The surface this binder covers is a helix, the edge of a neighbouring strand and a little adjoining loop, with hydrophobic side chains lying beside charged ones. It belongs to a surface-adhesin protein E-like domain-containing protein from a Betaproteobacteria bacterium.

The target's sequence: MKHLMTTILCAFTAHAWAAWDVLTISADKQVVIYAETATLRREGDFVFTWVIYNRSTAAPDGSLSSKALNQYDCNQYQARSWEQSFFDAPMATGNRLPGRGRNVCEASDSLETGTQARCESPWLPVKRGTTGEDLLRALCVF

The starting binder, a nanobody: QVQLVESGGGLVQAGGSLRLSCAASGSISNSILMGWYRQAPGKQRELVAAIIVQTLIKYADSVKGRFTLSRDNAKNTVYLQMNSLKPEDTAVYYCNVLLGGDYWGQGTQVTVSS

Folding the sequences together gives this model.
Amino acid sequence: MKHLMTTILCAFTAHAWAAWDVLTISADKQVVIYAETATLRREGDFVFTWVIYNRSTAAPDGSLSSKALNQYDCNQYQARSWEQSFFDAPMATGNRLPGRGRNVCEASDSLETGTQARCESPWLPVKRGTTGEDLLRALCVF
Amino acid sequence: QVQLVESGGGLVQAGGSLRLSCAASGSISNSILMGWYRQAPGKQRELVAAIIVQTLIKYADSVKGRFTLSRDNAKNTVYLQMNSLKPEDTAVYYCNVLLGGDYWGQGTQVTVSS
């Protein structure tokens, strides 16, 4: 069901795709970042949300999009991904590619069902003056 | 390259109402955050209300039920309706927008007399 939007309107529950809001666009305009704000949760100093990174041109691994469950540390200004998947079509559609890159967590399913202890993705600092900082600041207001 | 101009502040008696407006010089409909902060003398700037990621509205606990945040994208304007004002609401109120940069207005004074 999820992300079978191309199979049409049969899925109507009009709410499904309206759940992906544009958060920000990279400086070179090659990546648009979307969030599923219905999944946004605050737990202490942390904010969790599902995001899609949607590329205008394929990355070197052939991916056109990726989807991640991101965790933002509002106190230390750092972030990590609990789960990240890569896809050969926009908006996390098409074929899922093998996990690639740094910071990929192969945790079991989403934080909606619980935090996974086996995610080994390191915390990465959020650089000042970047769209990542703007996104973190906005989410951490929540 | 967005300029923000606040208006609507002033002196009001406790229990009264004010409506703050923040007019932007360009479109803010795609902003990641738009809202209001306030700073009272001797205190840190604190969030009052914000629209986050275009859809979520967060209010400070001290203003829930009394303040209402809204926007008019066609006018590039964000509003803060403040009802049941208390002396503790006395502060300079700042409009803030995150849209490829961090933009702030000059601030507008709100003074609530007892």

Every structure and binding effect described here is computed, not measured. Numbering runs sequentially along each chain and follows no antibody scheme.

At the start, the binder's Ile32 and Leu33 in CDR1, framework Leu47 and Ile52 in CDR2 lie along the target helix, between Asp134 and Val141. Val53 and Leu56 of CDR2 reach the strand and loops, while Asp102 in CDR3 forms a salt bridge with target Arg137.

Is the variant with Leu33 to Met and Gln54 to Met predicted to strengthen or weaken binding? Neither; predicted binding stays about the same. Met33 rests against target Ala138 and Val141 as leucine did, and position 54 in CDR2 still only grazes target Val22. One flexible hydrophobic side chain seems able to stand in for another at 33. The starting design stays.

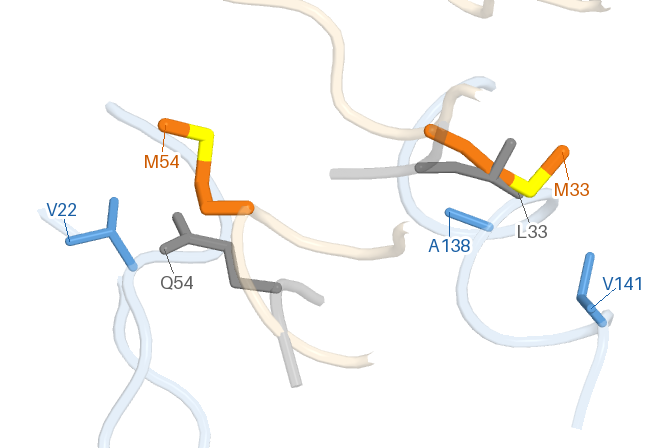
Leu33 to Met and Gln54 to Met near target Val22, Ala138 and Val141, with old side chains gray, new ones orange and target residues blue. Dashes in these pictures mark polar contacts in a single prediction; the text follows the consensus of the predictions, so the two can differ.

Weaker or stronger: the binder with Ala50 to Trp and Ile52 to Met, both in CDR2? Weaker, by prediction. Ala50 had no steady contact, while Ile52 lay against target Ala138, Val141 and Phe142. The variant cannot be placed reliably, so crowding by tryptophan is only a guess, and both substitutions are dropped.

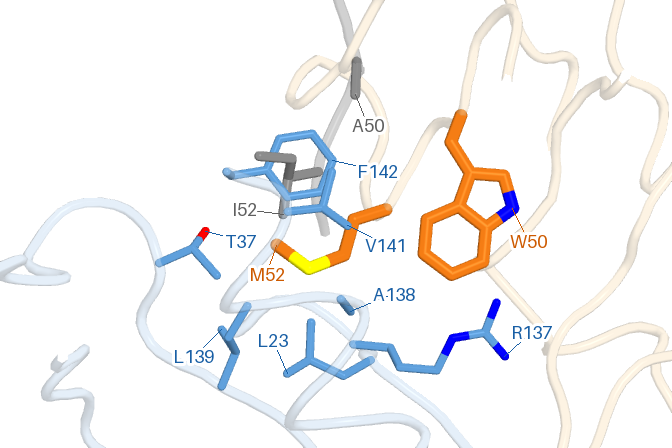
Ala50 to Trp and Ile52 to Met, with target residues including Ala138, Val141 and Phe142.

Does the Val53 to Phe variant retain, exceed or fall short of the starting design's predicted binding? It exceeds it. Valine touched target Leu23 and Thr37; phenylalanine keeps Leu23 and reaches Leu135, Ala138 and Leu139 on the helix. The ring probably fills a hydrophobic space between strand and helix that valine is too short to span. Although binder Ile32 loses target Thr24, this becomes the best design so far.

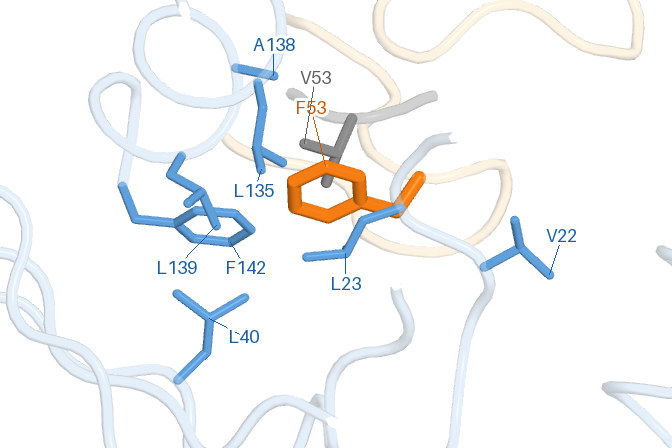
Val53 to Phe, with target residues including Leu23, Leu135, Ala138 and Leu139.

Are Ile32 to Leu and Asp102 to Glu together predicted to strengthen or weaken binding? Neither; it stays about level. Leu32 keeps target Asp134 and Leu135 but gives up Ala138, which binder Leu98 picks up. Glu102 preserves the salt bridge to target Arg137. These conservative substitutions are not kept.

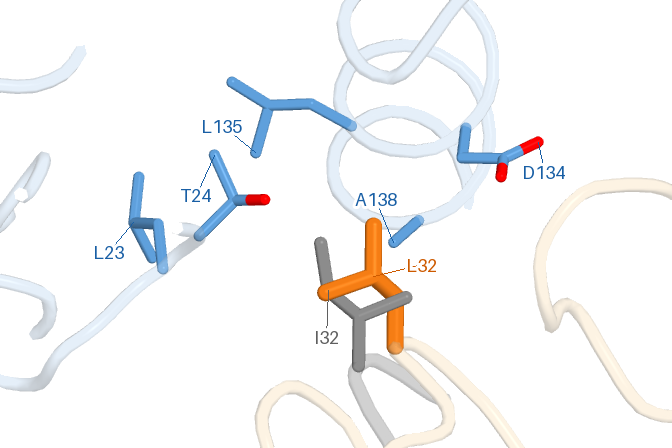
Ile32 to Leu, with target residues including Asp134, Leu135 and Ala138.

Weaker or stronger: the binder with Asp102 to Glu alone? Neither, in the prediction. Both acids pair with target Arg137, and glutamate's extra length brings no apparent benefit in this setting. Asp102 stays.

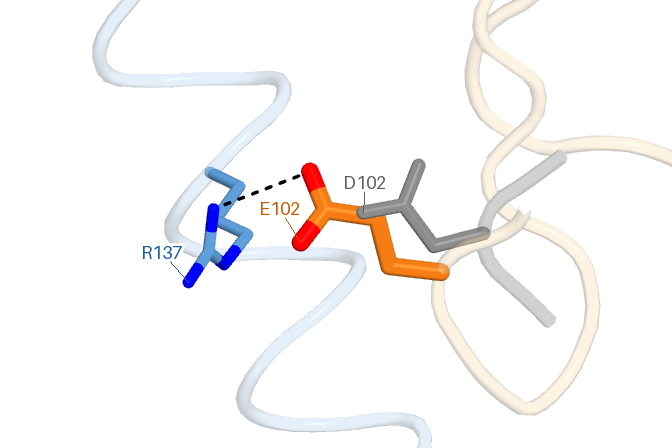
Asp102 to Glu beside target Arg137.

With Phe53 to Met and Gly101 to His, does predicted binding match, exceed or fall short of the best design so far? It falls far short. No dependable pose emerges, and the pair is discarded. The ring that sat among the target's leucines is gone, and a bulky residue replaces a CDR3 glycine that skimmed target Asp134. Either change could be responsible.

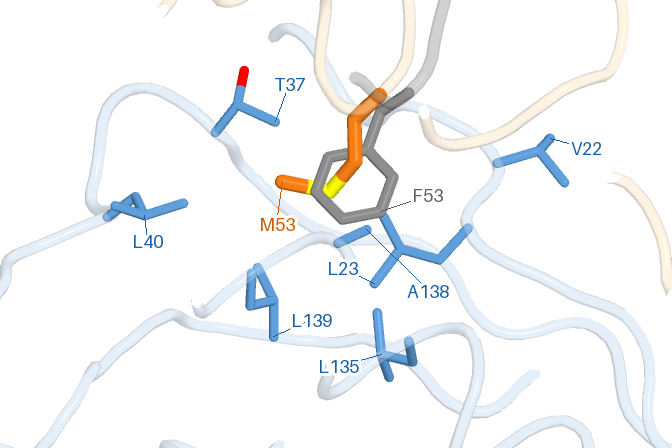
Phe53 to Met, with target residues including Leu23, Leu135 and Leu139.

Is the variant with Leu33 to Trp and Gly101 to Pro predicted to strengthen or weaken binding? To weaken it greatly, so it is set aside. Its position on the target is uncertain. Tryptophan may be too large for leucine's place against target Ala138 and Val141, or proline may force an unsuitable backbone shape near target Asp134.

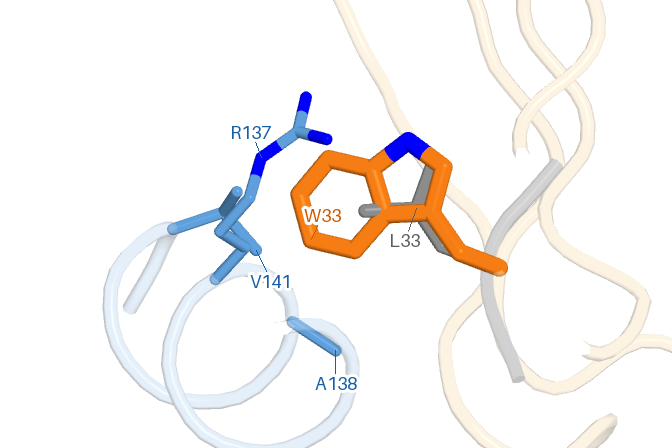
Leu33 to Trp, laid onto the earlier design's pose, with target Arg137, Ala138 and Val141.

Weaker or stronger: the binder with Thr55 to Ser and Leu56 to Ile in CDR2? Stronger, as computed. Thr55 hydrogen-bonded to target Asp21, which serine merely brushes, and Ile56 meets target Thr37 and Phe142 just as leucine did. The contacts do not explain the gain. Both substitutions are carried forward with Phe53.

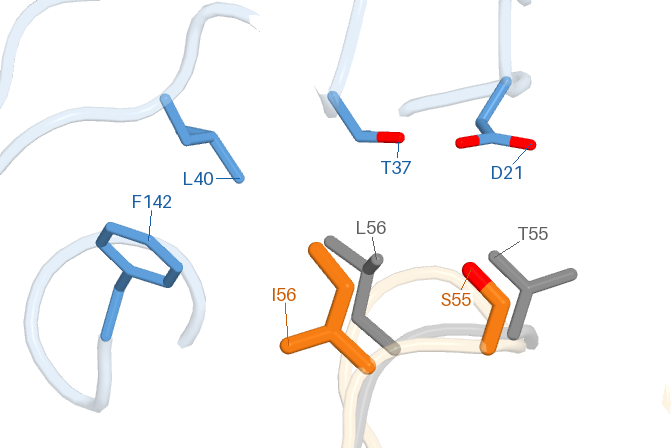
Thr55 to Ser and Leu56 to Ile, with target Asp21, Thr37, Leu40 and Phe142.

Does the variant with Asn96 to Gly and Gly100 to His in CDR3 retain, exceed or fall short of that new level of predicted binding? It falls short. Position 100 goes from a glancing contact to a backbone hydrogen bond with target Asp134, but position 96 loses its hydrogen bond to target Arg137. Binder Leu33 and Phe53 also part from target Ala138 and Leu40, respectively. The losses may outweigh the new bond, and neither substitution is kept.

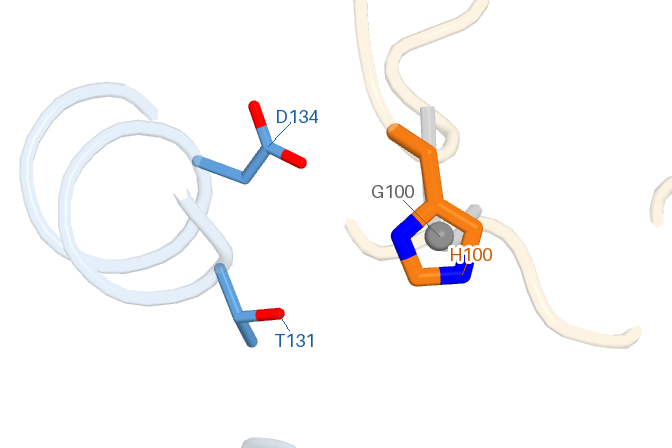
Gly100 to His, with target Thr131 and Asp134.

Now that Ser55 and Ile56 are present, is Asp102 to Glu predicted to strengthen or weaken binding? To weaken it. The salt bridge survives and binder Ile32 regains target Thr24, but binder Asn96 loses its bond to target Arg137, and binder Leu47 leaves target Val141. The longer acid may hold its partner here at the expense of other contacts. Asp102 remains.

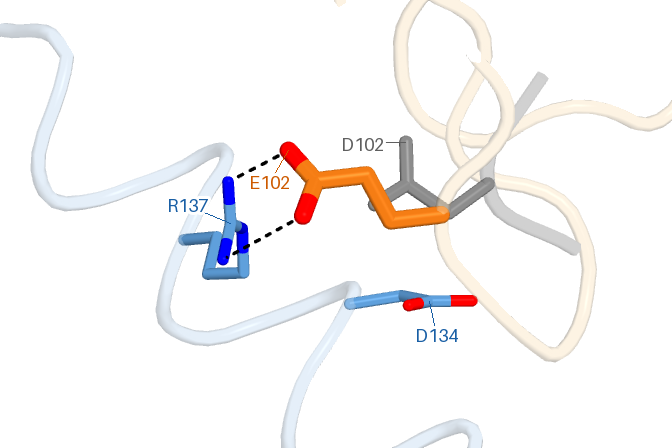
Asp102 to Glu, with target Asp134 and Arg137.

Weaker or stronger: the binder with Asn96 to Trp and Asp102 to Lys? Much weaker, by prediction, and it is rejected. Both original residues engaged target Arg137. Lysine would put like charges together, and tryptophan would replace a small polar partner with bulk, though without a trustworthy pose these remain inferences.

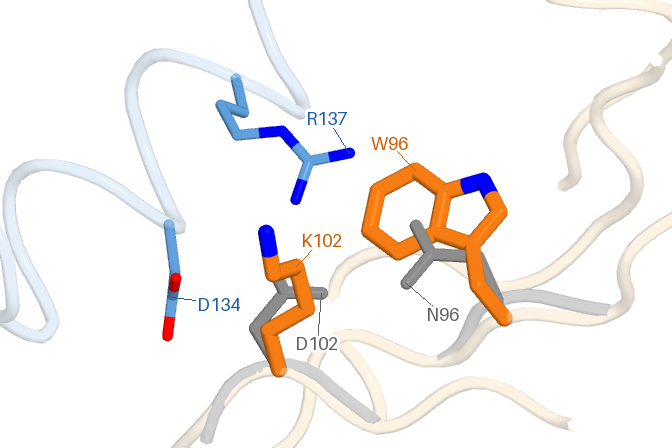
Asn96 to Trp and Asp102 to Lys, laid onto the earlier design's pose, with target Asp134 and Arg137.

With Asn96 to Lys and Gly101 to Thr, does predicted binding match, exceed or fall short of the best design so far? It falls far short, and again the binder cannot be placed with confidence. Lysine may repel target Arg137, to which asparagine hydrogen-bonded, and branched threonine may not fit where glycine passed target Asp134. Neither goes forward.

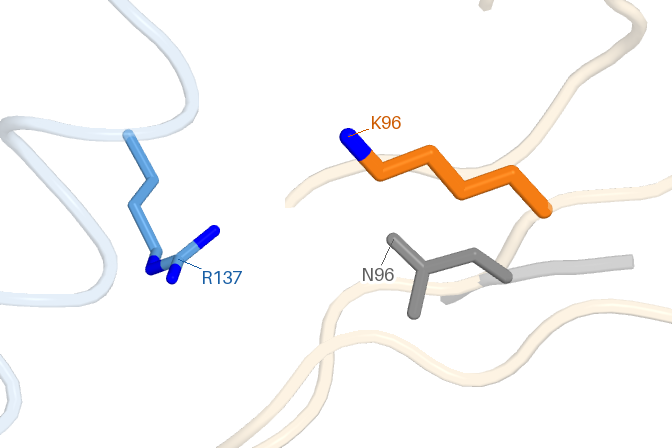
Asn96 to Lys, with target Arg137.

Is the Ile32 to Ala variant predicted to strengthen or weaken binding? To weaken it. Isoleucine reached target Leu23, Asp134 and Ala138, whereas alanine reaches only Asp134. Binder Gly100 gains a backbone hydrogen bond to that aspartate, but binder Phe53, Lys58 and Asn96 lose contacts with target Leu40, Val141 and Arg137, respectively. Hydrophobic bulk at 32 appears to help seat the wider interface, so Ile32 stays.

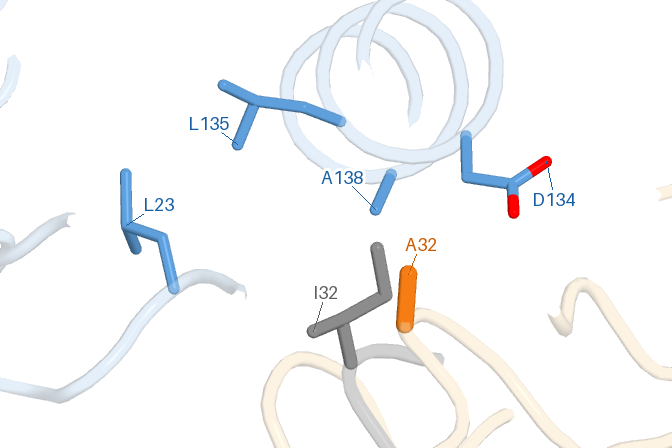
Ile32 to Ala, with target Leu23, Asp134, Leu135 and Ala138.

Weaker or stronger: the binder with Ser29 to Phe and Ile52 to Phe? Stronger, in the prediction. Position 29 in CDR1 has no steady contact before or after, while Phe52 covers the same target residues as isoleucine: Ala138, Val141 and Phe142. Binder Phe53, Ile56 and Leu98 gain target Phe142, Asp21 and Ala138, respectively, although Ile32 loses target Leu23 and Ala138, and Phe53 loses target Leu40. A broader ring at 52 could encourage this repacking, but neither substitution is tested alone. Both join the best design so far.

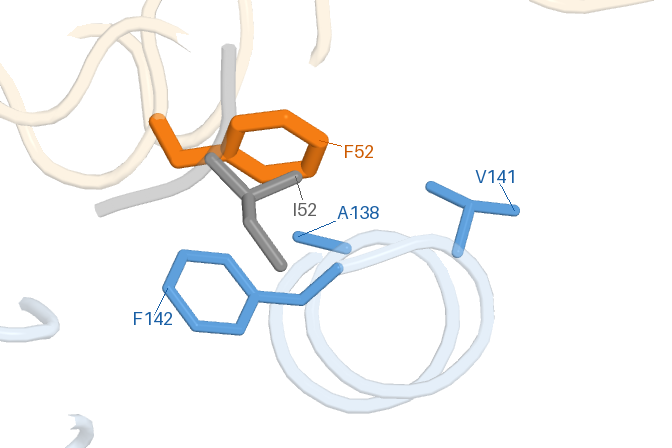
Ile52 to Phe, with target Ala138, Val141 and Phe142.

On this background, does the Asp102 to Glu variant retain, exceed or fall short of the predicted binding? It exceeds it, and Glu102 is kept. Either acid lies against target Arg137 and forms the salt bridge, so the contacts offer no explanation. The same substitution has been neutral, harmful and now helpful, which suggests that the preferred length depends on how the rest of the binder sits.

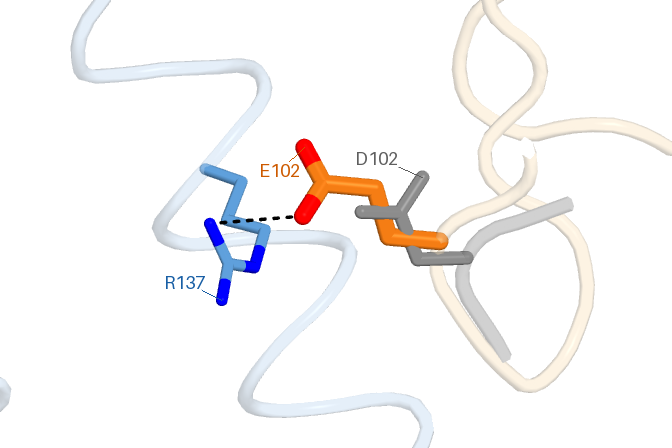
Asp102 to Glu, shown with target Arg137.

Is the variant with Leu33 to Lys and Leu99 to Glu predicted to strengthen or weaken binding? To weaken it greatly. Leu33 rested on target Ala138 and Leu99 in CDR3 brushed target Asp134, but neither replacement holds a steady contact. The binder shifts, with its Ile32 leaving target Leu135 and its Glu102 no longer pressed against target Arg137. A charge on hydrophobic surface and an acid near Asp134 could each be costly. Both are dropped.

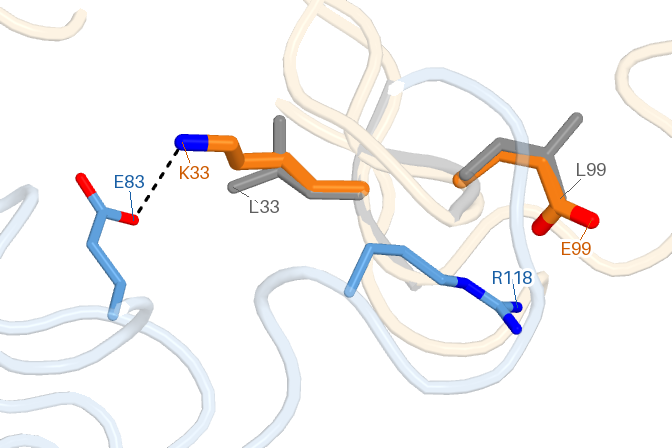
Leu33 to Lys and Leu99 to Glu, with the old binder laid onto the new pose and target Glu83 and Arg118 drawn.

Weaker or stronger: the binder with Asn30 to Gly and Leu33 to Lys in CDR1? Weaker, as computed. Position 30 makes no steady contact either way, and Lys33 gives up target Ala138 to graze Val141. Binder Phe53 loses target Leu135, and Glu102 again loses its packing against target Arg137. Two setbacks involving Lys33 suggest that charge suits this spot poorly, though it is never tried alone. This pair is also left behind.

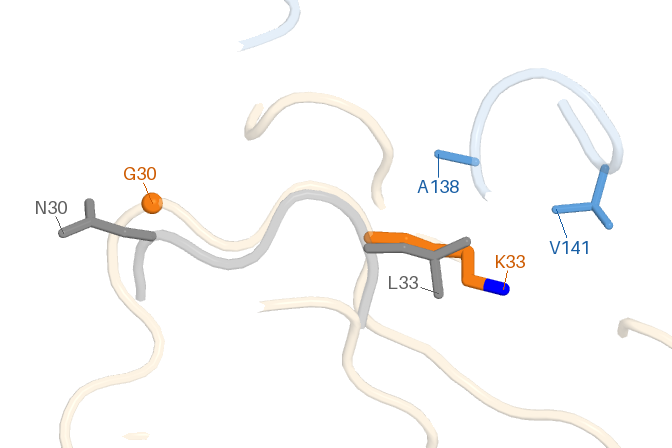
Asn30 to Gly and Leu33 to Lys, with target Ala138 and Val141.

The best design overall carries Ser29 to Phe, Ile52 to Phe, Val53 to Phe, Thr55 to Ser, Leu56 to Ile and Asp102 to Glu. It is predicted to bind far better than the start, and its interface is modelled with confidence.

Its sequence: QVQLVESGGGLVQAGGSLRLSCAASGSIFNSILMGWYRQAPGKQRELVAAIFFQSIIKYADSVKGRFTLSRDNAKNTVYLQMNSLKPEDTAVYYCNVLLGGEYWGQGTQVTVSS

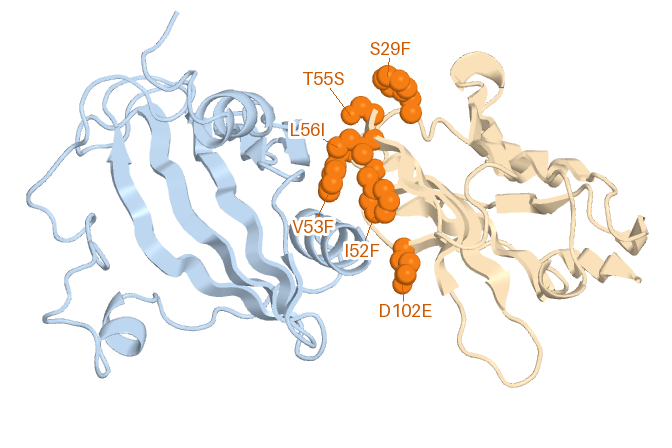
The whole final complex, with the target pale blue, the binder pale orange and side chains that differ from the start as orange spheres.

What, then, does this target want from a binder? The predictions favor hydrophobic cover over its helix and the neighbouring strand. The clearest case is an aromatic ring at binder position 53, reaching target Leu23, Leu135, Ala138, Leu139 and Phe142. Around it, the favored design has Phe52 over target Ala138, Val141 and Phe142, and sizeable aliphatic side chains at 32, 33, 47, 56 and 98. At the charged part of the helix, it places an acid at 102 against target Arg137, with the better length depending on context, and glycines at 100 and 101 whose backbones hydrogen-bond to target Asp134.

The predictions argue against shrinking binder position 32 to alanine. Less certainly, because these substitutions come in pairs, they also discourage charge or great bulk at 33, replacing Asn96 or Gly101, and bringing lysine close to the target's Arg137.